Side-chain replacements in a nanobody against a Paenibacillaceae flagellar protein

A glutamate in a loop near the C-terminus is the landmark of this site on the target, a flagellar protein from Paenibacillaceae.

Target sequence: MANYHICAFCGNLHEKADYRNMCKSCEGMYQKIRDVVVARPDTIVLEISNQTGVSVSRIISFVKNGYFSMTEGTIEVLK

Starting nanobody: EVQLLESGGGEVQPGGSLRLSCAASGFTFSSYTMSWYRQAPGKQREWVSVIKNDGRIFYAESVKGRFTISRDNAKNTLYLQMSSLRAEDTAVYYCAKRSSLSEGMYFRYWGQGTLVTVKP

Backbone model:
């Protein structure tokens, strides 16, 4: 039980994976967003949502949790 | 009124070069991120390159190393230098400006486009 954590995004109990505190479903959403914005950094949030199927509110949640930054409606990966 | 007018398109052989220009008016050009998009016949419009108002530049993977975006803020002009052109680069090229419709809501203004045809 020492390796179980609450997912920062969905609240489900999960085994900690890799270097992120996310369940596999949330990690999948993160990766879809990341792939789009790395490949197409001019893409605005609504376009990201349409391409990935991830809701706008969930994308904003990733920004608020420090995984991305948002400038002029576009999203960038934080380092 | 925002106006974007692309020019410099034409026919070129594979391996050739063209320089596109986009004359901008109706806004403070230096304050805005500018980008190039293109649309091939029967396809959706796709992103080519962006130059941000802070000077950062990004390219679509398909054009990296062949295209160079630049801007001249004194002339209110965006440029795209295209080299090593291929048949798949044939498209109408559009200049685009990102704008806010309201706080937090963004959209793009588009130019009329300029046609680039790379002969097979």
């Amino acid at each position: 039980m020492a390796n179980y954590h609450i997912c920062a995004f969905c609240g489900n109990l999960h085994e900690k994976a890799d270097y992120r505190n996310m369940c596999k479903s949330c990690e999948g959403m993160y990766q879809k967003i990341r792939d789009v914005v790395v490949a197409r950094p001019d893409t605005i949030v609504l376009e990201i949502s349409n391409q990935t199927g991830v809701s706008v509110s969930r994308i904003i949640s990733f920004v608020k949790n420090g995984y991305f930054s948002m400038t002029e409606g576009t999203i960038e990966v934080l380092k | 009124e925002v106006q974007l007018l692309e020019s410099g398109g034409g026919e070129v052989q594979p391996g050739g070069s063209l320089r596109l220009s986009c004359a901008a008016s109706g806004f403070t050009f230096s304050s805005y991120t500018m980008s190039w998009y293109r649309q091939a016949p029967g396809k959706q419009r796709e992103w080519v390159s962006v130059i941000k108002n802070d000077g950062r530049i990004f390219y679509a993977e398909s054009v990296k190393g062949r295209f160079t975006i630049s801007r001249d803020n004194a002339k209110n002009t965006l440029y795209l230098q295209m080299s090593s052109l291929r048949a798949e680069d044939t498209a109408v090229y559009y200049c685009a400006k990102r704008s806010s419709l309201s706080e937090g809501m963004y959209f793009r203004y588009w130019g009329q486009g300029t046609l680039v045809t790379v002969k097979p």

All structures and outcomes here are computed, with each design judged at its predicted interface and nothing measured. Numbering is sequential along each chain, with no antibody scheme, and that glutamate is target E72. Replacements are always in the binder and are made on the running best, initially the starting nanobody.

(1) N53→S in CDR2 and R98→P in CDR3 go into a starting design that has no reliable placement on the target. The result is probably a worse binder. Its placement is also uncertain, so contacts cannot explain the drop.

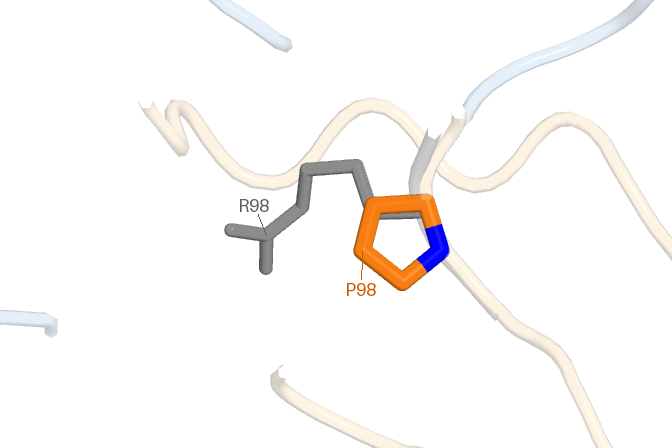
R98→P, with the old binder laid onto the new pose, the old side chain gray and the new one orange; target residues, blue in close-ups, are too distant to draw here. Each close-up shows one of several predicted models, with close polar atoms joined by dashes; the discussion ignores those that don't recur across predictions.

(2) R98→G and Y106→T change CDR3 residues whose partners are unknown. This variant is predicted to lose affinity. Again there is no trustworthy pose to interpret, and the start remains the running best.

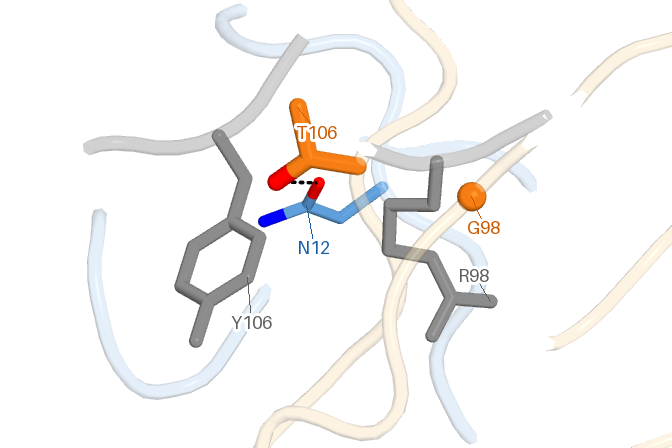
R98→G and Y106→T with target N12, the old binder laid onto the new pose.

(3) Y32→R replaces a CDR1 tyrosine, likewise without assignable contacts. The modelled interaction benefits, making this the running best. R32 only grazes target E72, so a general attraction to this acidic surface is a plausible but unproven reason.

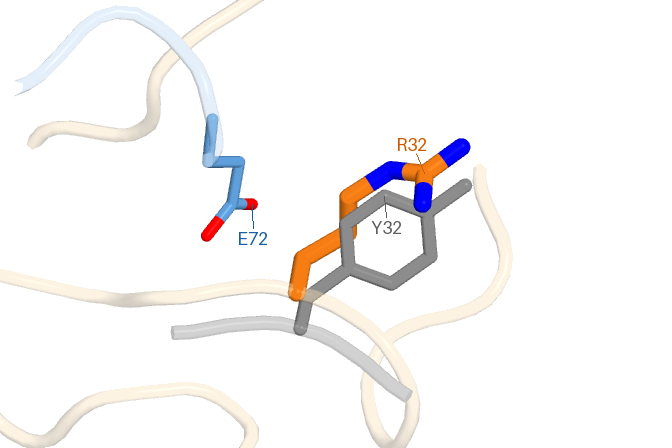
Y32→R beside target E72.

(4) G104→F changes a CDR3 glycine with no consistent target contact. Predicted engagement intensifies, and the replacement is kept. F104 rests against target I60, K64 and M70, while binder T33 gains a backbone hydrogen bond to E72 and binder R98 loses its salt bridge there. Covering a nonpolar patch with the ring probably outweighs that loss.

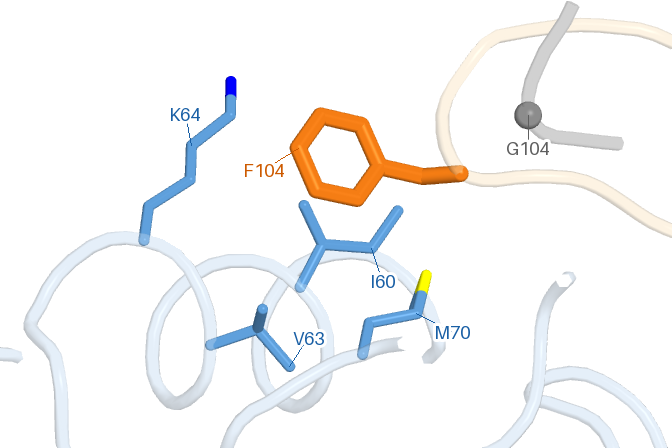
G104→F with target I60, V63, K64 and M70.

(5) T33→S and R98→H come together. T33 hydrogen bonds to target E72, while R98 pairs with target D42, packs against I44 and T74, and hydrogen bonds to T74 and the E72 backbone. The pair boosts predicted binding and is carried forward. S33 preserves the E72 bonds. H98 lies against D42 and I44 and hydrogen bonds to D42 and the E72 backbone, and binder K52 gains a hydrogen bond to target T74. Neither replacement can be credited separately.

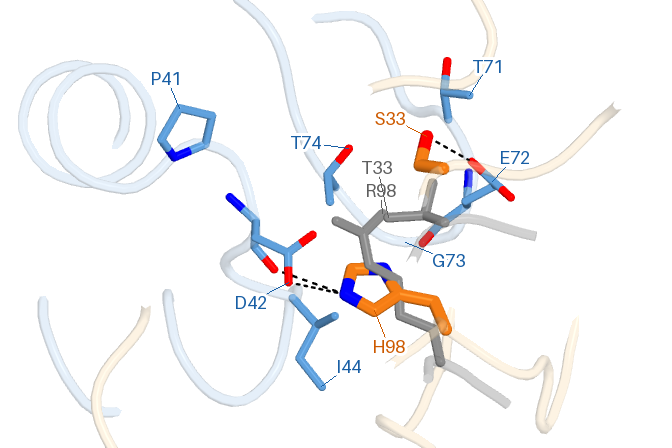
T33→S and R98→H among target residues including D42, I44, E72 and T74.

(6) N53→I changes a residue that brushes target T71 and E72, and F104→P changes the ring on I60, K64 and M70. The model expects binding to fall sharply. Neither new residue holds a contact, and binder H98 loses its I44 packing and its bonds to the target backbone, though binder Y106 reaches target V45. Removing the ring is a likely cause, and proline may also distort CDR3.

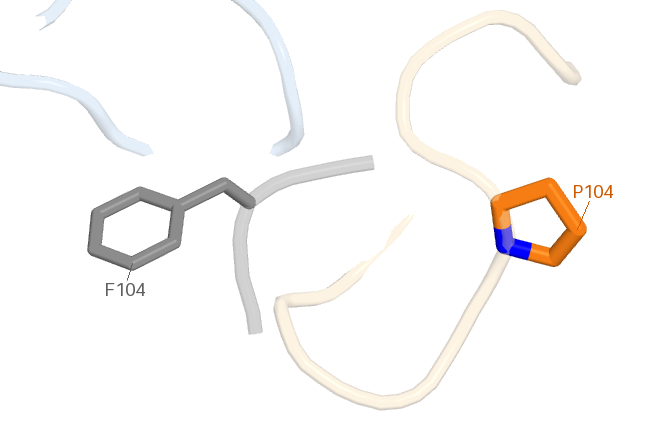
F104→P, with the old binder laid onto the new pose and no target residue near enough to draw.

(7) R32→Y and N53→T both sit by target E72, which R32 now holds in a salt bridge and N53 only skims. This is probably a worse binder. T53 packs and hydrogen bonds with E72, and binder Y106 meets target I44, but Y32 has no lasting contact. The gains may not repay the lost charge pair.

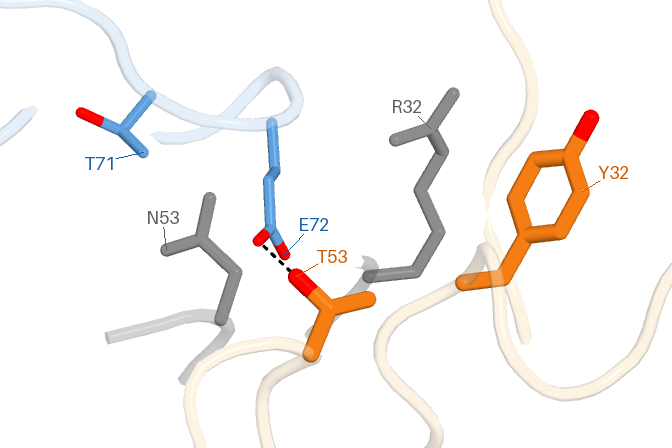
R32→Y and N53→T with target T71 and E72.

(8) F58→R replaces a CDR2 ring lying against target P41. The variant is predicted to lose a great deal of affinity, and it cannot be placed reliably. Aromatic rings stack well on proline, and a flexible, charged side chain is presumably a poor substitute.

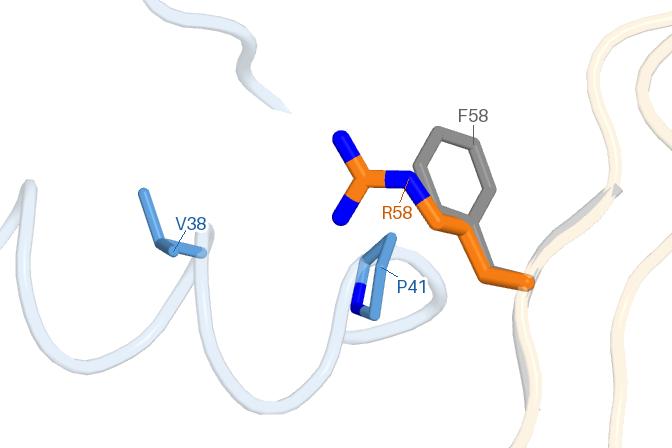
F58→R with target V38 and P41, the variant laid onto the earlier pose.

(9) N53→R and H98→R are made on variant 5, where N53 brushes target T71 and E72, and H98 contacts D42, I44 and the E72 backbone. The computed interaction benefits, giving a new running best. R53 packs against E72 and forms a salt bridge with it, while R98 bridges to D42 and E72 and lies along I44 and T74. Binder M105 and Y106 gain packing on target V56 and I44, respectively. Better charge matching is the likely reason, though neither arginine is tested alone.

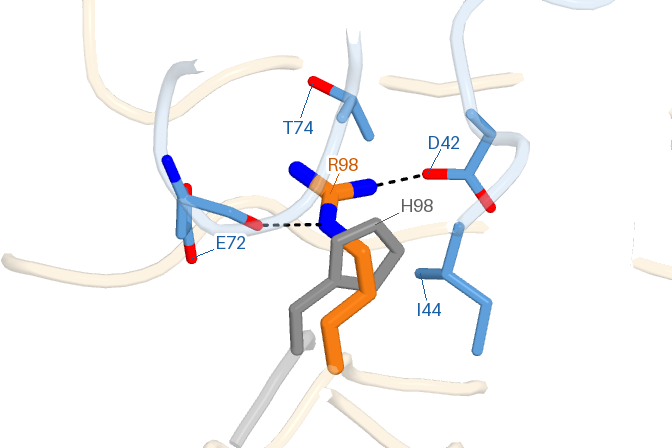
H98→R with target D42, I44, E72 and T74.

(10) R32→F exchanges the arginine salt-bridged to target E72 for a nonpolar ring. Predicted engagement persists about unchanged, and the running best stays. F32 scarcely reaches E72, but binder R53 and R98 may already satisfy that charge.

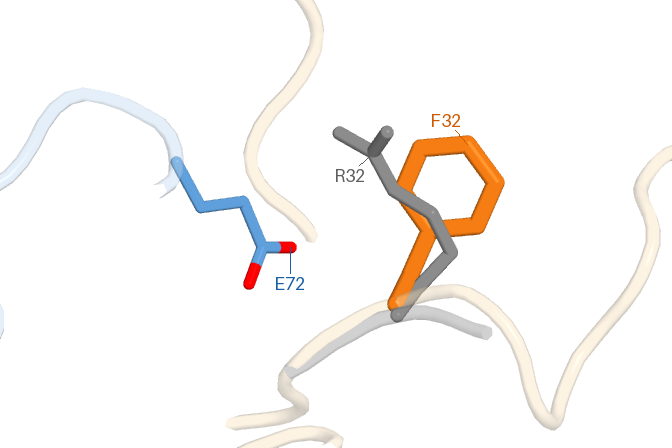
R32→F beside target E72.

(11) S33→H changes a hydrogen-bond partner of target E72, and R56→I changes the CDR2 salt-bridge partner of target E76. Together they greatly reduce predicted binding. H33 keeps the bonds and adds packing, but I56 finds no stable partner. Binder Y37, W47 and R53 lose packing on target D42, R40 and E72, respectively. The missing salt bridge, crowding at position 33, or both could be responsible.

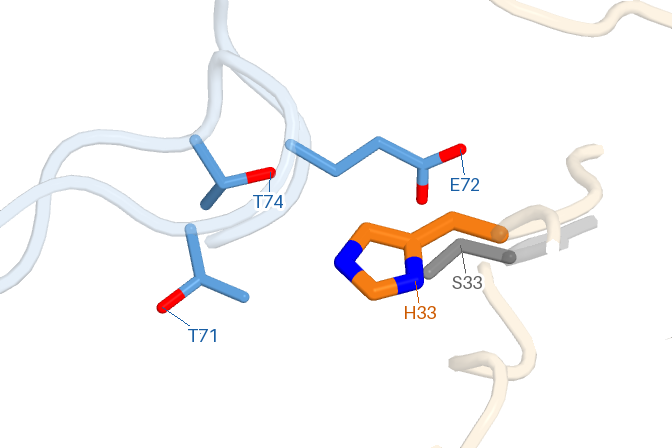
S33→H with target T71, E72 and T74.

(12) R32→Y, this time alone, replaces the arginine paired with target E72. The model expects binding to hold, and the running best is unchanged. Y32 makes only glancing contact with E72. Set against variants 3 and 7, this suggests that a charge at position 32 matters less once binder R53 and R98 both engage the glutamate.

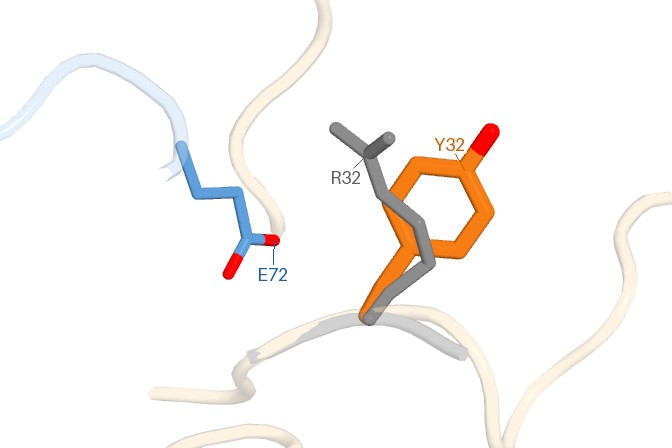
R32→Y beside target E72.

(13) S35→D changes a CDR1 serine hydrogen bonded to target D42, and Y106→V changes a ring resting on target I44, E72 and G73. This is probably a far worse binder, with no dependable pose. Aspartate could repel D42, and valine may be too short to cover the tyrosine's surface.

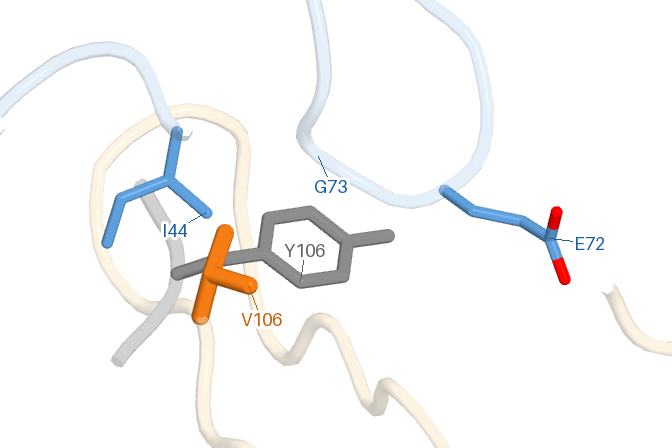
Y106→V with target I44, E72 and G73.

(14) R32→N puts a neutral amide in place of the arginine bridging to target E72. The variant is predicted to keep its affinity, without displacing the running best. N32 hardly meets E72, and binder M105 picks up target V45. The salt bridge again looks dispensable.

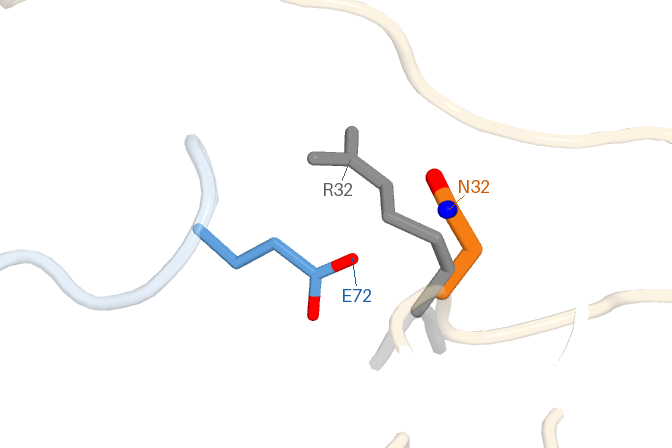
R32→N beside target E72.

(15) S35→H and Y106→R revisit the serine on target D42 and the tyrosine on I44, E72 and G73. The modelled interaction suffers badly, and the placement becomes uncertain. Histidine may not fit the serine's space, and arginine may not reproduce the ring's packing. As in variant 13, the effects cannot be separated.

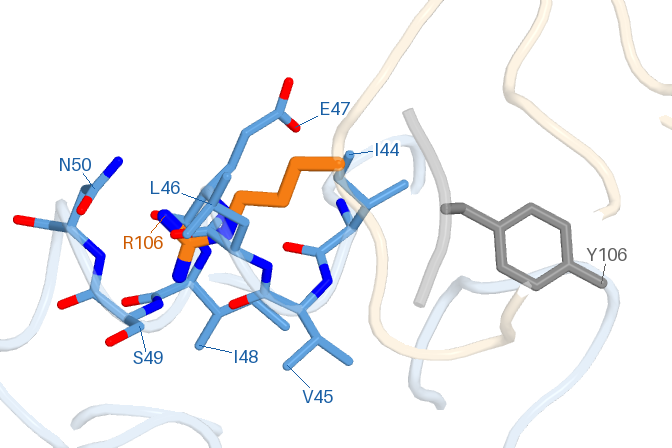
Y106→R with target I44 through N50, the variant laid onto the earlier pose.

(16) S33→Y and R53→Y replace residues holding target E72 by hydrogen bonds and a salt bridge, respectively. Predicted engagement wanes steeply. Y33 packs against E72 and T74, and Y53 against T71, without those polar links. Binder Y37, W47 and R98 also lose packing on target D42, R40 and I44, respectively, suggesting that the rings disturb the wider fit.

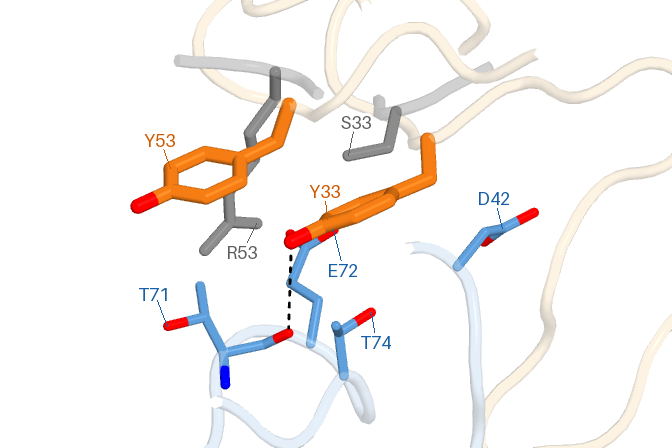
S33→Y and R53→Y with target D42, T71, E72 and T74.

(17) R32→T swaps the arginine paired with target E72 for a small, branched residue. In this binder it does not appreciably alter predicted binding, so R32 stays. T32 just skims E72 and binder M105 gains target V45, suggesting that side-chain length matters little here.

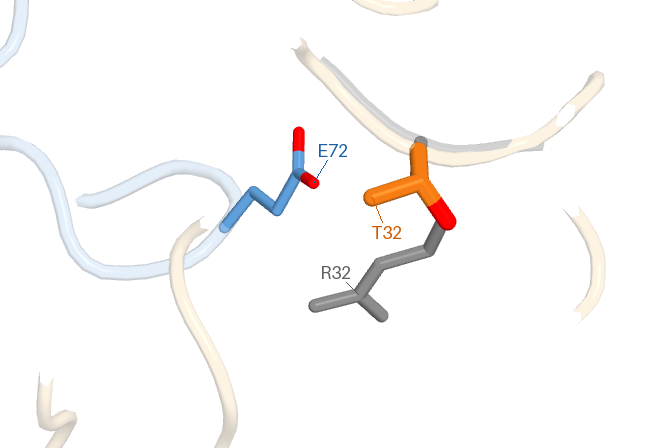
R32→T beside target E72.

(18) R32→K places a different positive residue at the same salt bridge to target E72. The model expects binding to hold, and the running best stands. Despite its charge, K32 only brushes E72, while binder M105 again meets target V45. This fits a tolerant position.

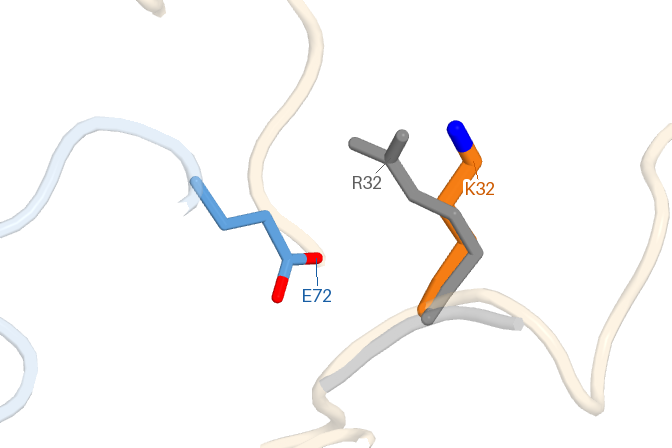
R32→K beside target E72.

(19) S33→Y alone replaces the serine hydrogen bonded to target E72. The result is probably a much worse binder. Y33 keeps the backbone bond and packs against E72 and T74, but loses the side-chain bond. Despite some new contacts elsewhere, binder R98 loses its E72 salt bridge and T74 packing, and binder Y37 its packing on target D42. Tyrosine here is enough for a large predicted loss, probably through crowding.

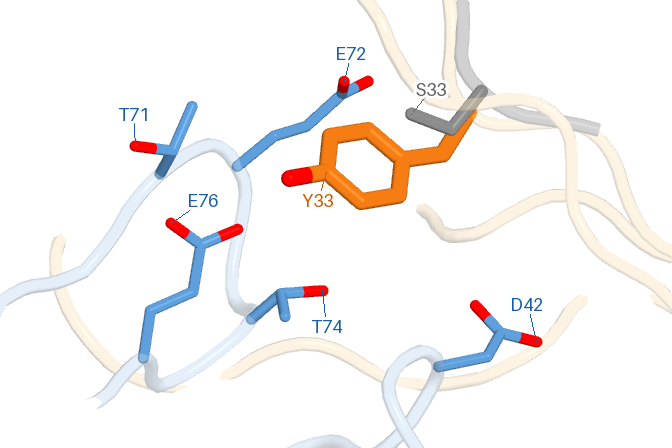
S33→Y with target D42, T71, E72, T74 and E76.

The overall best is variant 9, which carries Y32→R, T33→S, N53→R and G104→F, with position 98 back to arginine. It is predicted to bind far better than the start, with moderate confidence in the interface.

Final sequence: EVQLLESGGGEVQPGGSLRLSCAASGFTFSSRSMSWYRQAPGKQREWVSVIKRDGRIFYAESVKGRFTISRDNAKNTLYLQMSSLRAEDTAVYYCAKRSSLSEFMYFRYWGQGTLVTVKP

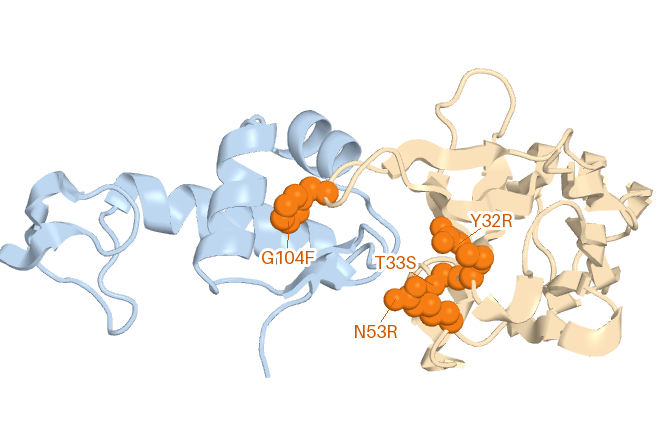
The final complex, target pale blue and binder pale orange, with side chains that differ from the start as orange spheres.

The predictions favor positive side chains facing the target's acids: binder R53 and R98 at E72, R98 and R108 at D42, R108 also at E47, and K52 and R56 at E76. Small hydroxyl residues suit the spaces between, with binder S33 bonding to target E72 and S35 joining Y37 at target D42. Position 32 tolerates varied chemistry once R53 and R98 are both present.

They also favor aromatic rings on the nonpolar surfaces: binder F104 on target I60, K64 and M70, binder F58 and W47 around target P41, and binder Y106 on target I44. The clearest things to avoid are a bulky ring at position 33 and arginine at 58. On the weaker evidence of paired replacements, the predictions also disfavor acid or bulk at 35, proline at 104, and giving up R56 or Y106.